Substitutions in a minibinder against an alphaproteobacterial response regulator

A methionine on one of the target's helices stood out at this site, with a lysine, an arginine and an isoleucine from the starting binder gathered around it. The target was a response regulator from Alphaproteobacteria, and the binder was a 68-residue miniprotein that met it with two helices.

Target sequence: MTRIGGITEDLTQEEVNQVYIVSTTAAEVRRLAGLVRSIGHRAQIFDSASTFLDVATVLAPGCVLVDLRRRRKEGLSILRELRARSIPLPTVALDAPTTDAMTGVAAMKAGATDYVIAKDEASLRTLLAKTLAECHAMVRLTTRDENADARVARLTPREREVLVGLLGGGTNKSIGQKLGISPRTVELHRAQVMNRLNAGSLTELLQIALAAGITPSGAH

Starting binder: SDDDEREERRRRLERELQRLLFEMLEIRDELGETGNPVRVFRLNRQFKRAARQFIEIEEEQEEDEEAQ

Folding the sequences together gives this model.
């Protein structure tokens, strides 16, 4: 599968963990991508920093694996640019063995979410497996929050008013009184909100609404 | 003073970071080629936490200098 600009047709599948590999060399690219794939992630390689940064804002949710081992200056530049542009892709910096701990601190100061250094390939595989799993968990939590926003944005105005009333602790009766509709009509809108937000319980519904930034209005 | 205590904590973190780095790179393989992968991962997490604390101190010091 040939990838144009680092974007794949599988971007519509939120269940696939993408790992975007940047700042590696031609000599190491097959090995690093093969390692990432053997751990169970999809690997997508970018030939240069500029190629990656040109499309970074439109990439599917995923982790960025920045290879500092041979192209440290380029890799740090990518980390700094992702931070400066507020691109919400968590980054794992992969560094070469060193005798100075401040080289690892510098990578994290540049913007790396996580930092990996290992003396041999077996340790690297184990450390990457655990680190990328943690990175993926972070991506899933962030993606869930974005999905909540999109789902809440699609509520009808009436459904949104009912949701706000529920966040304020309202009953079907009290919400109906406030909105000028019957408690039965409130119950219908409540069911519609549950369905649109794919919530299995009132507690889950309220958690989704809060994650999307909906708060009880002072103008209740 | 609060400035002295903060600088002392920064220096402690720097020494801890250096110790953690050496432990991560010098873990001997007593039971196989890779050594203890749980220990390596644990050391790496400790390094990350210490590095973040160190960076927070540096950022606080920079903010204080800019406010003066």
């Amino acid at each position: 599968m040939t990838r144009i600009g680092g974007i794949t047709e599988d971007l519509t599948q939120e269940e696939v963990n993408q790992v975007y590999i940047v700042s590696t060399t031609a000599a190491e690219v097959r090995r690093l991508a093969g390692l990432v794939r053997s751990i169970g992630h999809r690997a997508q390689i970018f030939d240069s920093a500029s190629t990656f940064l040109d499309v970074a804002t439109v990439l599917a949710p995923g982790c960025v694996l920045v290879d500092l081992r041979r192209r440290r200056k380029e890799g740090l530049s990518i980390l700094r640019e992702l931070r400066a542009r507020s691109i919400p892709l968590p980054t794992v910096a992969l560094d070469a063995p060193t005798t100075d701990a401040m080289t690892g601190v510098a990578a994290m100061k540049a913007g790396a979410t996580d930092y990996v250094i290992a003396k041999d390939e077996a340790s690297l595989r184990t450390l990457l497996a655990k680190t990328l799993a943690e990175c993926h968990a972070m991506v899933r939590l962030t993606t869930r929050d974005e999905n909540a926003d999109a789902r809440v944005a699609r509520l009808t105005p009436r459904e949104r008013e009912v949701l706000v009333g529920l966040l304020g602790g309202g009953t079907n009766k009290s919400i109906g009184q406030k909105l000028g509709i019957s408690p039965r009509t409130v119950e219908l809108h409540r069911a519609q909100v549950m369905n649109r937000l794919n919530a299995g319980s009132l507690t889950e519904l309220l958690q989704i609404a809060l994650a999307a930034g909906i708060t009880p209005s002072g103008a209740h | 003073s609060d400035d002295d205590e903060r600088e002392e904590r920064r220096r402690r973190l720097e020494r801890e970071l250096q110790r953690l780095l050496f432990e991560m790179l010098e873990i001997r393989d007593e039971l196989g080629e890779t050594g203890n992968p749980v220990r390596v991962f644990r050391l790496n997490r400790q390094f990350k936490r210490a590095a973040r604390q160190f960076i927070e101190i540096e950022e606080e010091q920079e903010e204080d200098e800019e406010a003066q």

That methionine was target M108. The binder's second helix lay across it and neighbouring V105, while the first ran along the target loop from P97 to D100 and on to I117 and K119. All structures and binding effects here were computed, not measured. Each design was compared with the parent sequence, meaning the best one up to that point.

The first design combined N44→H, F54→W and E58→D on the binder's second helix. N44 had hydrogen-bonded to the backbone of target Y115 and touched L127, F54 had rested on M102 and V105, and E58 had paired with K109. The predicted outcome was a gain in binding. H44 lay against target V116 and L127 and bonded to the I117 backbone, while W54 and D58 kept their predecessors' partners. The larger rings may have filled the interface better, but no substitution could be credited individually. All three entered the parent sequence.

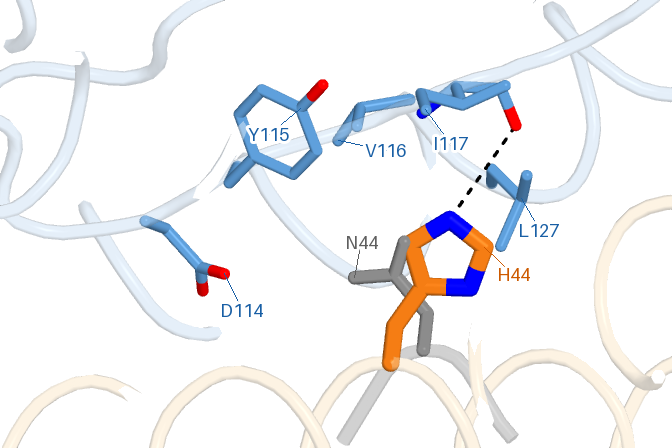
N44→H beside target D114, Y115, V116, I117 and L127, with the old side chain in gray, the new one in orange and target residues in blue. Only one of the repeated predictions is pictured each time, with dashes for its possible hydrogen bonds; the discussion ignores those that don't recur across predictions.

Next came Q18→M on the first helix, where the glutamine had hydrogen-bonded to the backbone of target T99 and A101. According to the prediction, this made the binder far worse at holding the target. No reliable bound arrangement emerged. Methionine is similar in length but has no amide, which suggested that those backbone bonds helped position the binder.

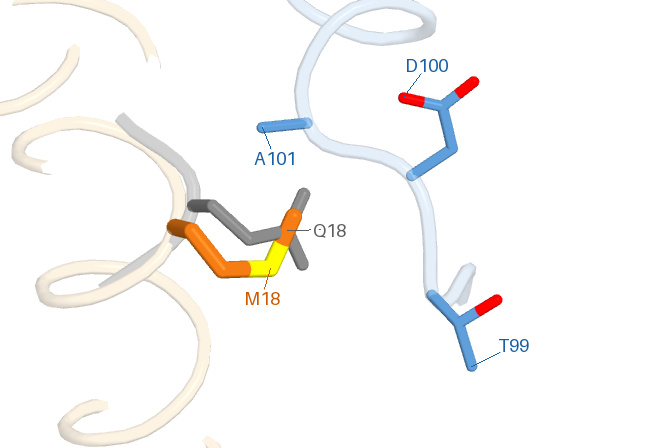
Q18→M laid onto the earlier design's pose, near target T99, D100 and A101.

Another design carried L21→K, L25→Q and F47→V. Binder L21 had covered target T98 through A101 and I117, L25 had touched P97, I117 and K119, and F47 had met A101, G104 and Y115. This variant was expected to be much less able to bind, and its placement was uncertain. Making two leucines polar while shrinking a ring probably removed too much nonpolar surface, though their shares could not be separated.

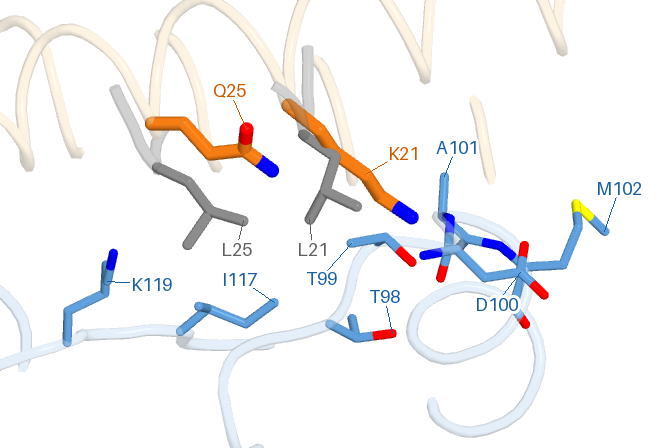
L21→K and L25→Q laid onto the earlier pose, with target T98 through M102, I117 and K119.

R28→M replaced a first-helix arginine that had only grazed target D120 and S123. The modelled result was a gain in binding. M28 settled against target I117, A118, K119 and S123, with a backbone hydrogen bond to S123, and binder L31 also reached S123. An uncharged, flexible chain likely suited the nonpolar parts of this patch better than arginine, particularly beside a lysine. M28 was carried forward in the parent sequence.

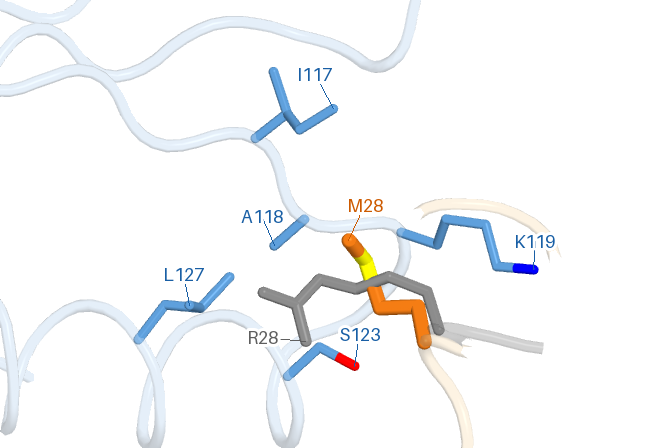
R28→M among target I117, A118, K119, S123 and L127.

V40→L lengthened a second-helix residue that had no consistent contact with the target. The prediction made the binder about equally good at holding on. L40 reached target L127, but the backbone bonds from binder L25 to K119 and from L31 to T126 disappeared, so gains and losses may have cancelled. The parent sequence kept valine.

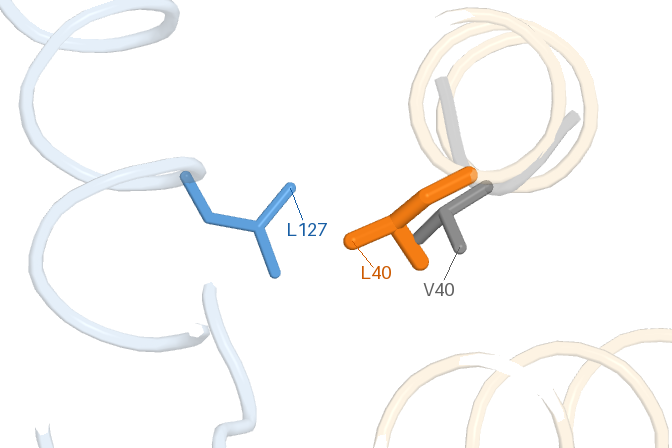
V40→L next to target L127.

N36→A altered the loop between the binder's helices, where the asparagine had made no lasting target contact. The variant was predicted to be less able to bind. Alanine made no such contact either, but binder L31 lost its hold on target L127 and its backbone bond to T126. The direct contacts did not explain this, although asparagine may have helped shape the turn.

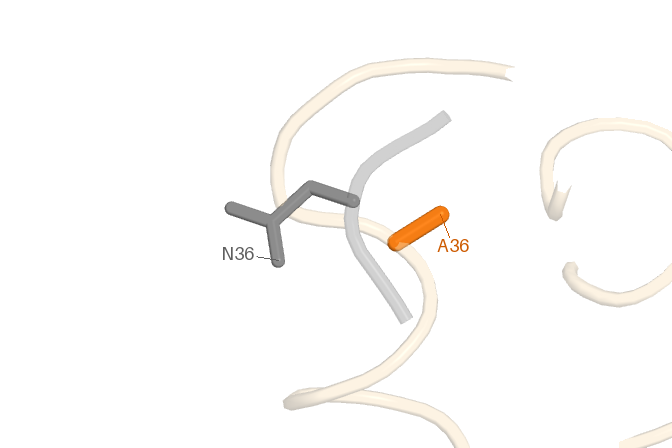
N36→A in the binder, with no target residue close enough to draw.

F47→R changed a second-helix ring that rested on target A101 in the parent sequence. The computed outcome was a large loss of binding, with no dependable docked structure. A charged group was probably hard to accommodate against this small nonpolar residue. The earlier design containing V47 had also given up the ring, consistent with a need for hydrophobic bulk here.

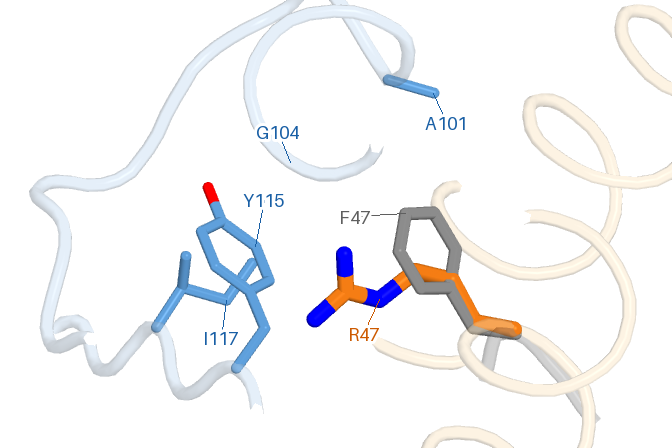
F47→R laid onto the earlier pose, facing target A101, G104, Y115 and I117.

L17→Y, L31→W and A51→I were then made together. Binder L17 had touched target V105, L31 had lain along S123, T126 and L127, and A51 had sat against M108. According to the prediction, the binder became much worse at holding the target, and it could not be placed with confidence. All three side chains grew, so crowding was plausible, but its location remained unknown.

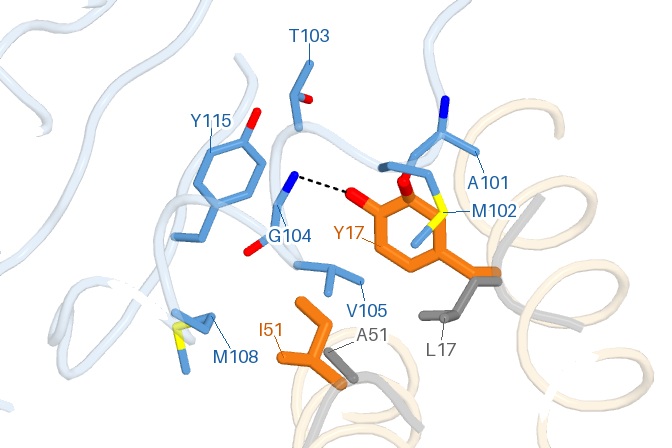
L17→Y and A51→I with target A101 through V105, M108 and Y115.

L21→D replaced the first-helix leucine spanning target T98, T99, D100 and A101. This variant was expected to be less able to bind. D21 retained only A101, and binder Q18 lost its bond to the T99 backbone while gaining one to D100. The short carboxylate probably covered the loop poorly and brought an unwelcome charge near target D100.

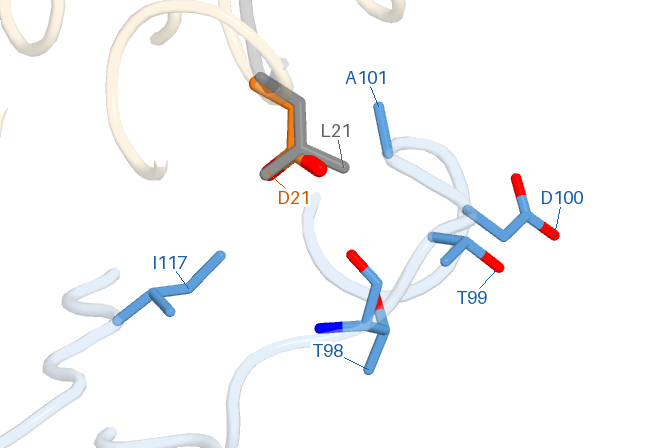
L21→D beside target T98, T99, D100, A101 and I117.

L25→N was made one helical turn along, where leucine had contacted target I117 and K119 and formed a backbone bond to the latter. The prediction showed no real change in binding. N25 gave up those contacts and hydrogen-bonded to the backbone of target T98, apparently an even exchange. The parent sequence retained leucine.

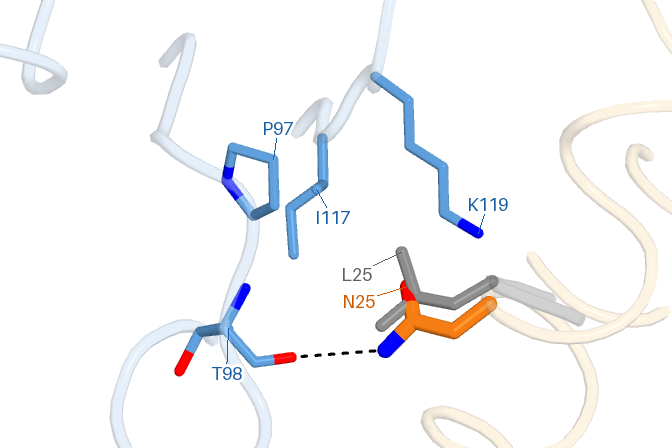
L25→N with target P97, T98, I117 and K119.

A51→F put a ring on the second helix where alanine had touched target M108. In the model, this made the binder worse at holding the target. F51 reached target G104, V105, M108 and Y115, yet binder L17 lost V105, L25 lost its packing against K119, and L31 lost its bond to T126. The ring may have wedged the first helix out of place, so more local contact came at a cost elsewhere.

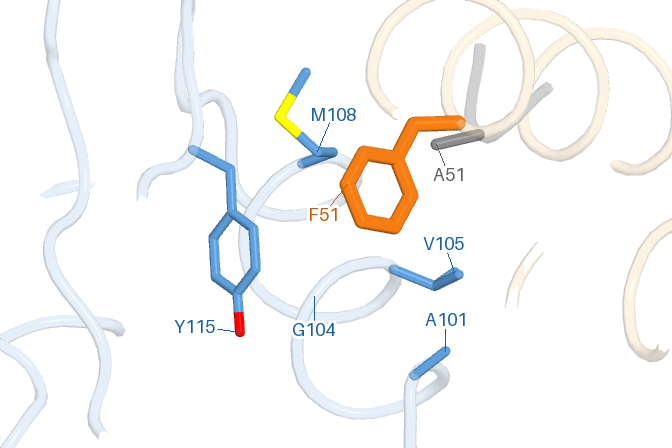
A51→F against target A101, G104, V105, M108 and Y115.

F22→M, L25→V and K48→I formed another design. Binder F22 had touched target T99, and L25 had touched I117 and K119. K48 had lain against M108 and formed salt bridges with D114 and E134, close to the like-charged K130. The variant was predicted to be about as able to bind as the parent sequence. M22 made no persistent contact, V25 kept only the backbone bond to K119, and I48 rested on M108 and Y115. Nonpolar contact and relief from K130 may have offset the lost salt bridges. None of these substitutions was kept.

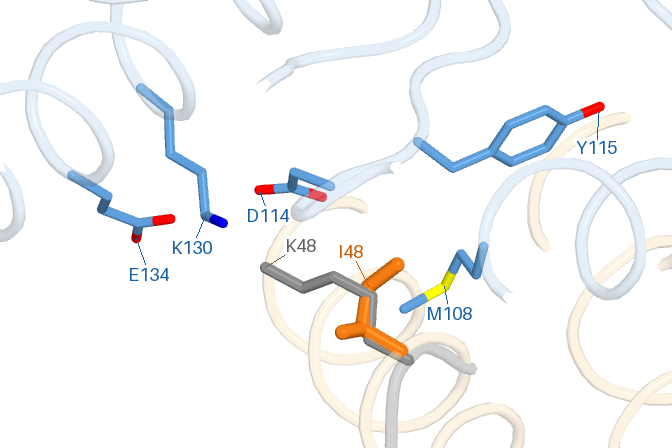
K48→I with target M108, D114, Y115, K130 and E134.

L21→F, I55→L and E62→T followed. Binder L21 had covered target T98 through A101, I55 had met V105, M108 and K109, and E62 had formed a salt bridge with K109. The expected outcome was a loss of binding. F21 traded T99 for I117, L55 kept the same partners, and T62 made no regular contact. Either the missing salt bridge or an altered hydrophobic fit could have been responsible.

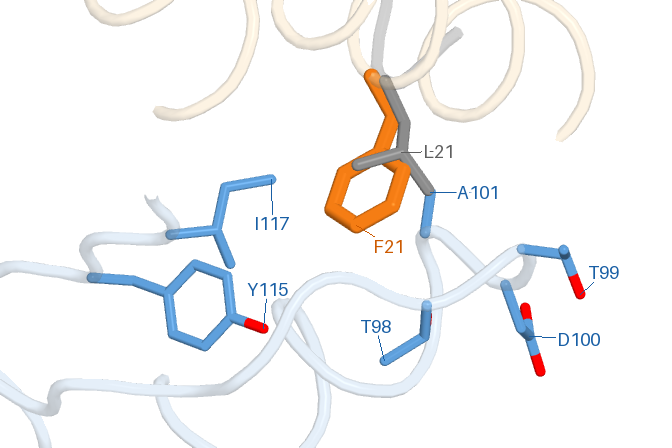
L21→F near target T98 through A101, Y115 and I117.

Q18→F returned to the glutamine bonded to the backbone of target T99 and A101. According to the prediction, the binder became far worse at holding the target, and no trustworthy pose was found. Two differently shaped nonpolar residues had now fared alike here, strengthening the inference that the amide's hydrogen bonds mattered.

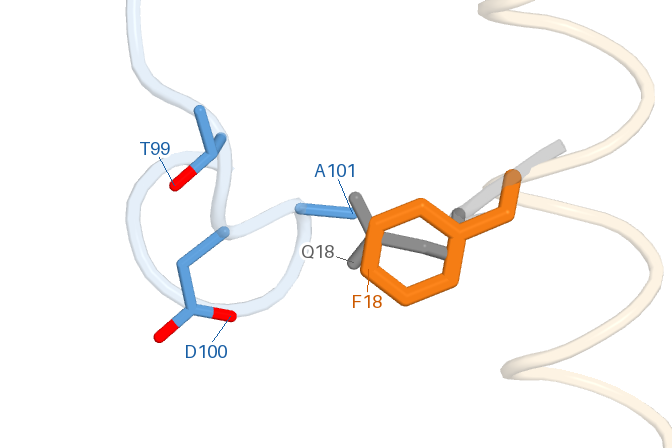
Q18→F laid onto the earlier pose, beside target T99, D100 and A101.

L31→N, F41→Y and A51→I were also combined. Binder L31 had lain along target S123, T126 and L127, F41 against T126, L127 and K130, and A51 against M108. This variant was predicted to be less able to bind. N31 had no stable contact, Y41 exchanged T126 for a hydrogen bond to E134, and I51 added G104 and V105. Binder L17 lost V105, as it had with F51, hinting again at crowding, though removing L31 could equally have explained the decline. Since this design still docked, I51 alone was unlikely to explain the missing pose of the earlier design containing it.

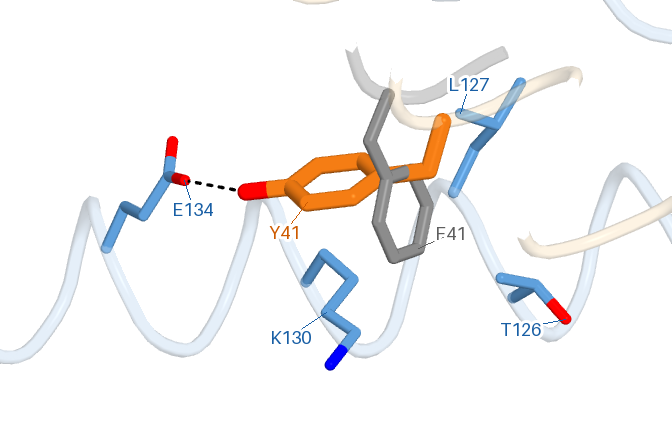
F41→Y with target T126, L127, K130 and E134.

The best design overall carried R28→M, N44→H, F54→W and E58→D. It was predicted to bind far better than the starting binder, with a confidently modelled interface in which H44 now hydrogen-bonded to target D114 and the Y115 backbone.

Final binder: SDDDEREERRRRLERELQRLLFEMLEIMDELGETGNPVRVFRLHRQFKRAARQWIEIDEEQEEDEEAQ

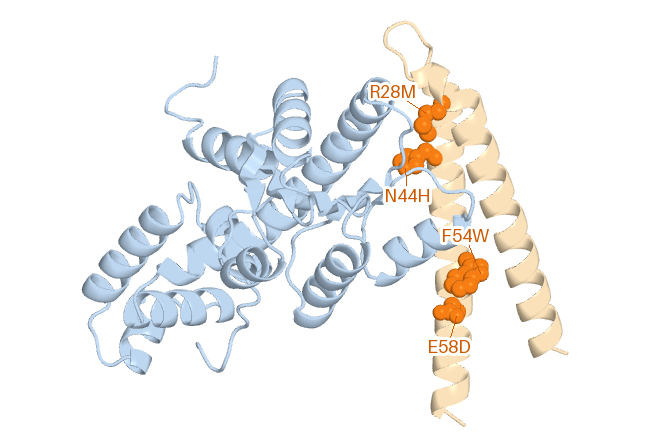
The whole final complex, with the target in pale blue, the binder in pale orange and side chains that differ from the start as orange spheres.

For this target, the predictions favored a binder with glutamine at 18 to bond to the T99 and A101 backbone, leucine at 21 to cover the adjoining loop, and phenylalanine at 47 against A101. They favored methionine at 28 along target I117 to S123, a small residue at 51 facing M108, and asparagine over alanine at loop position 36. Less directly, they supported binder H44 beside the target strand, L31 and F41 against T126 and L127, W54 and I55 around V105, and acidic residues at 58 and 62 for K109. Binder positions 25 and 40 tolerated the single substitutions tried, and 22 and 48 tolerated change within one combination. The things to avoid were nonpolar replacements at 18, charge at 21 or 47, and bulk at 51.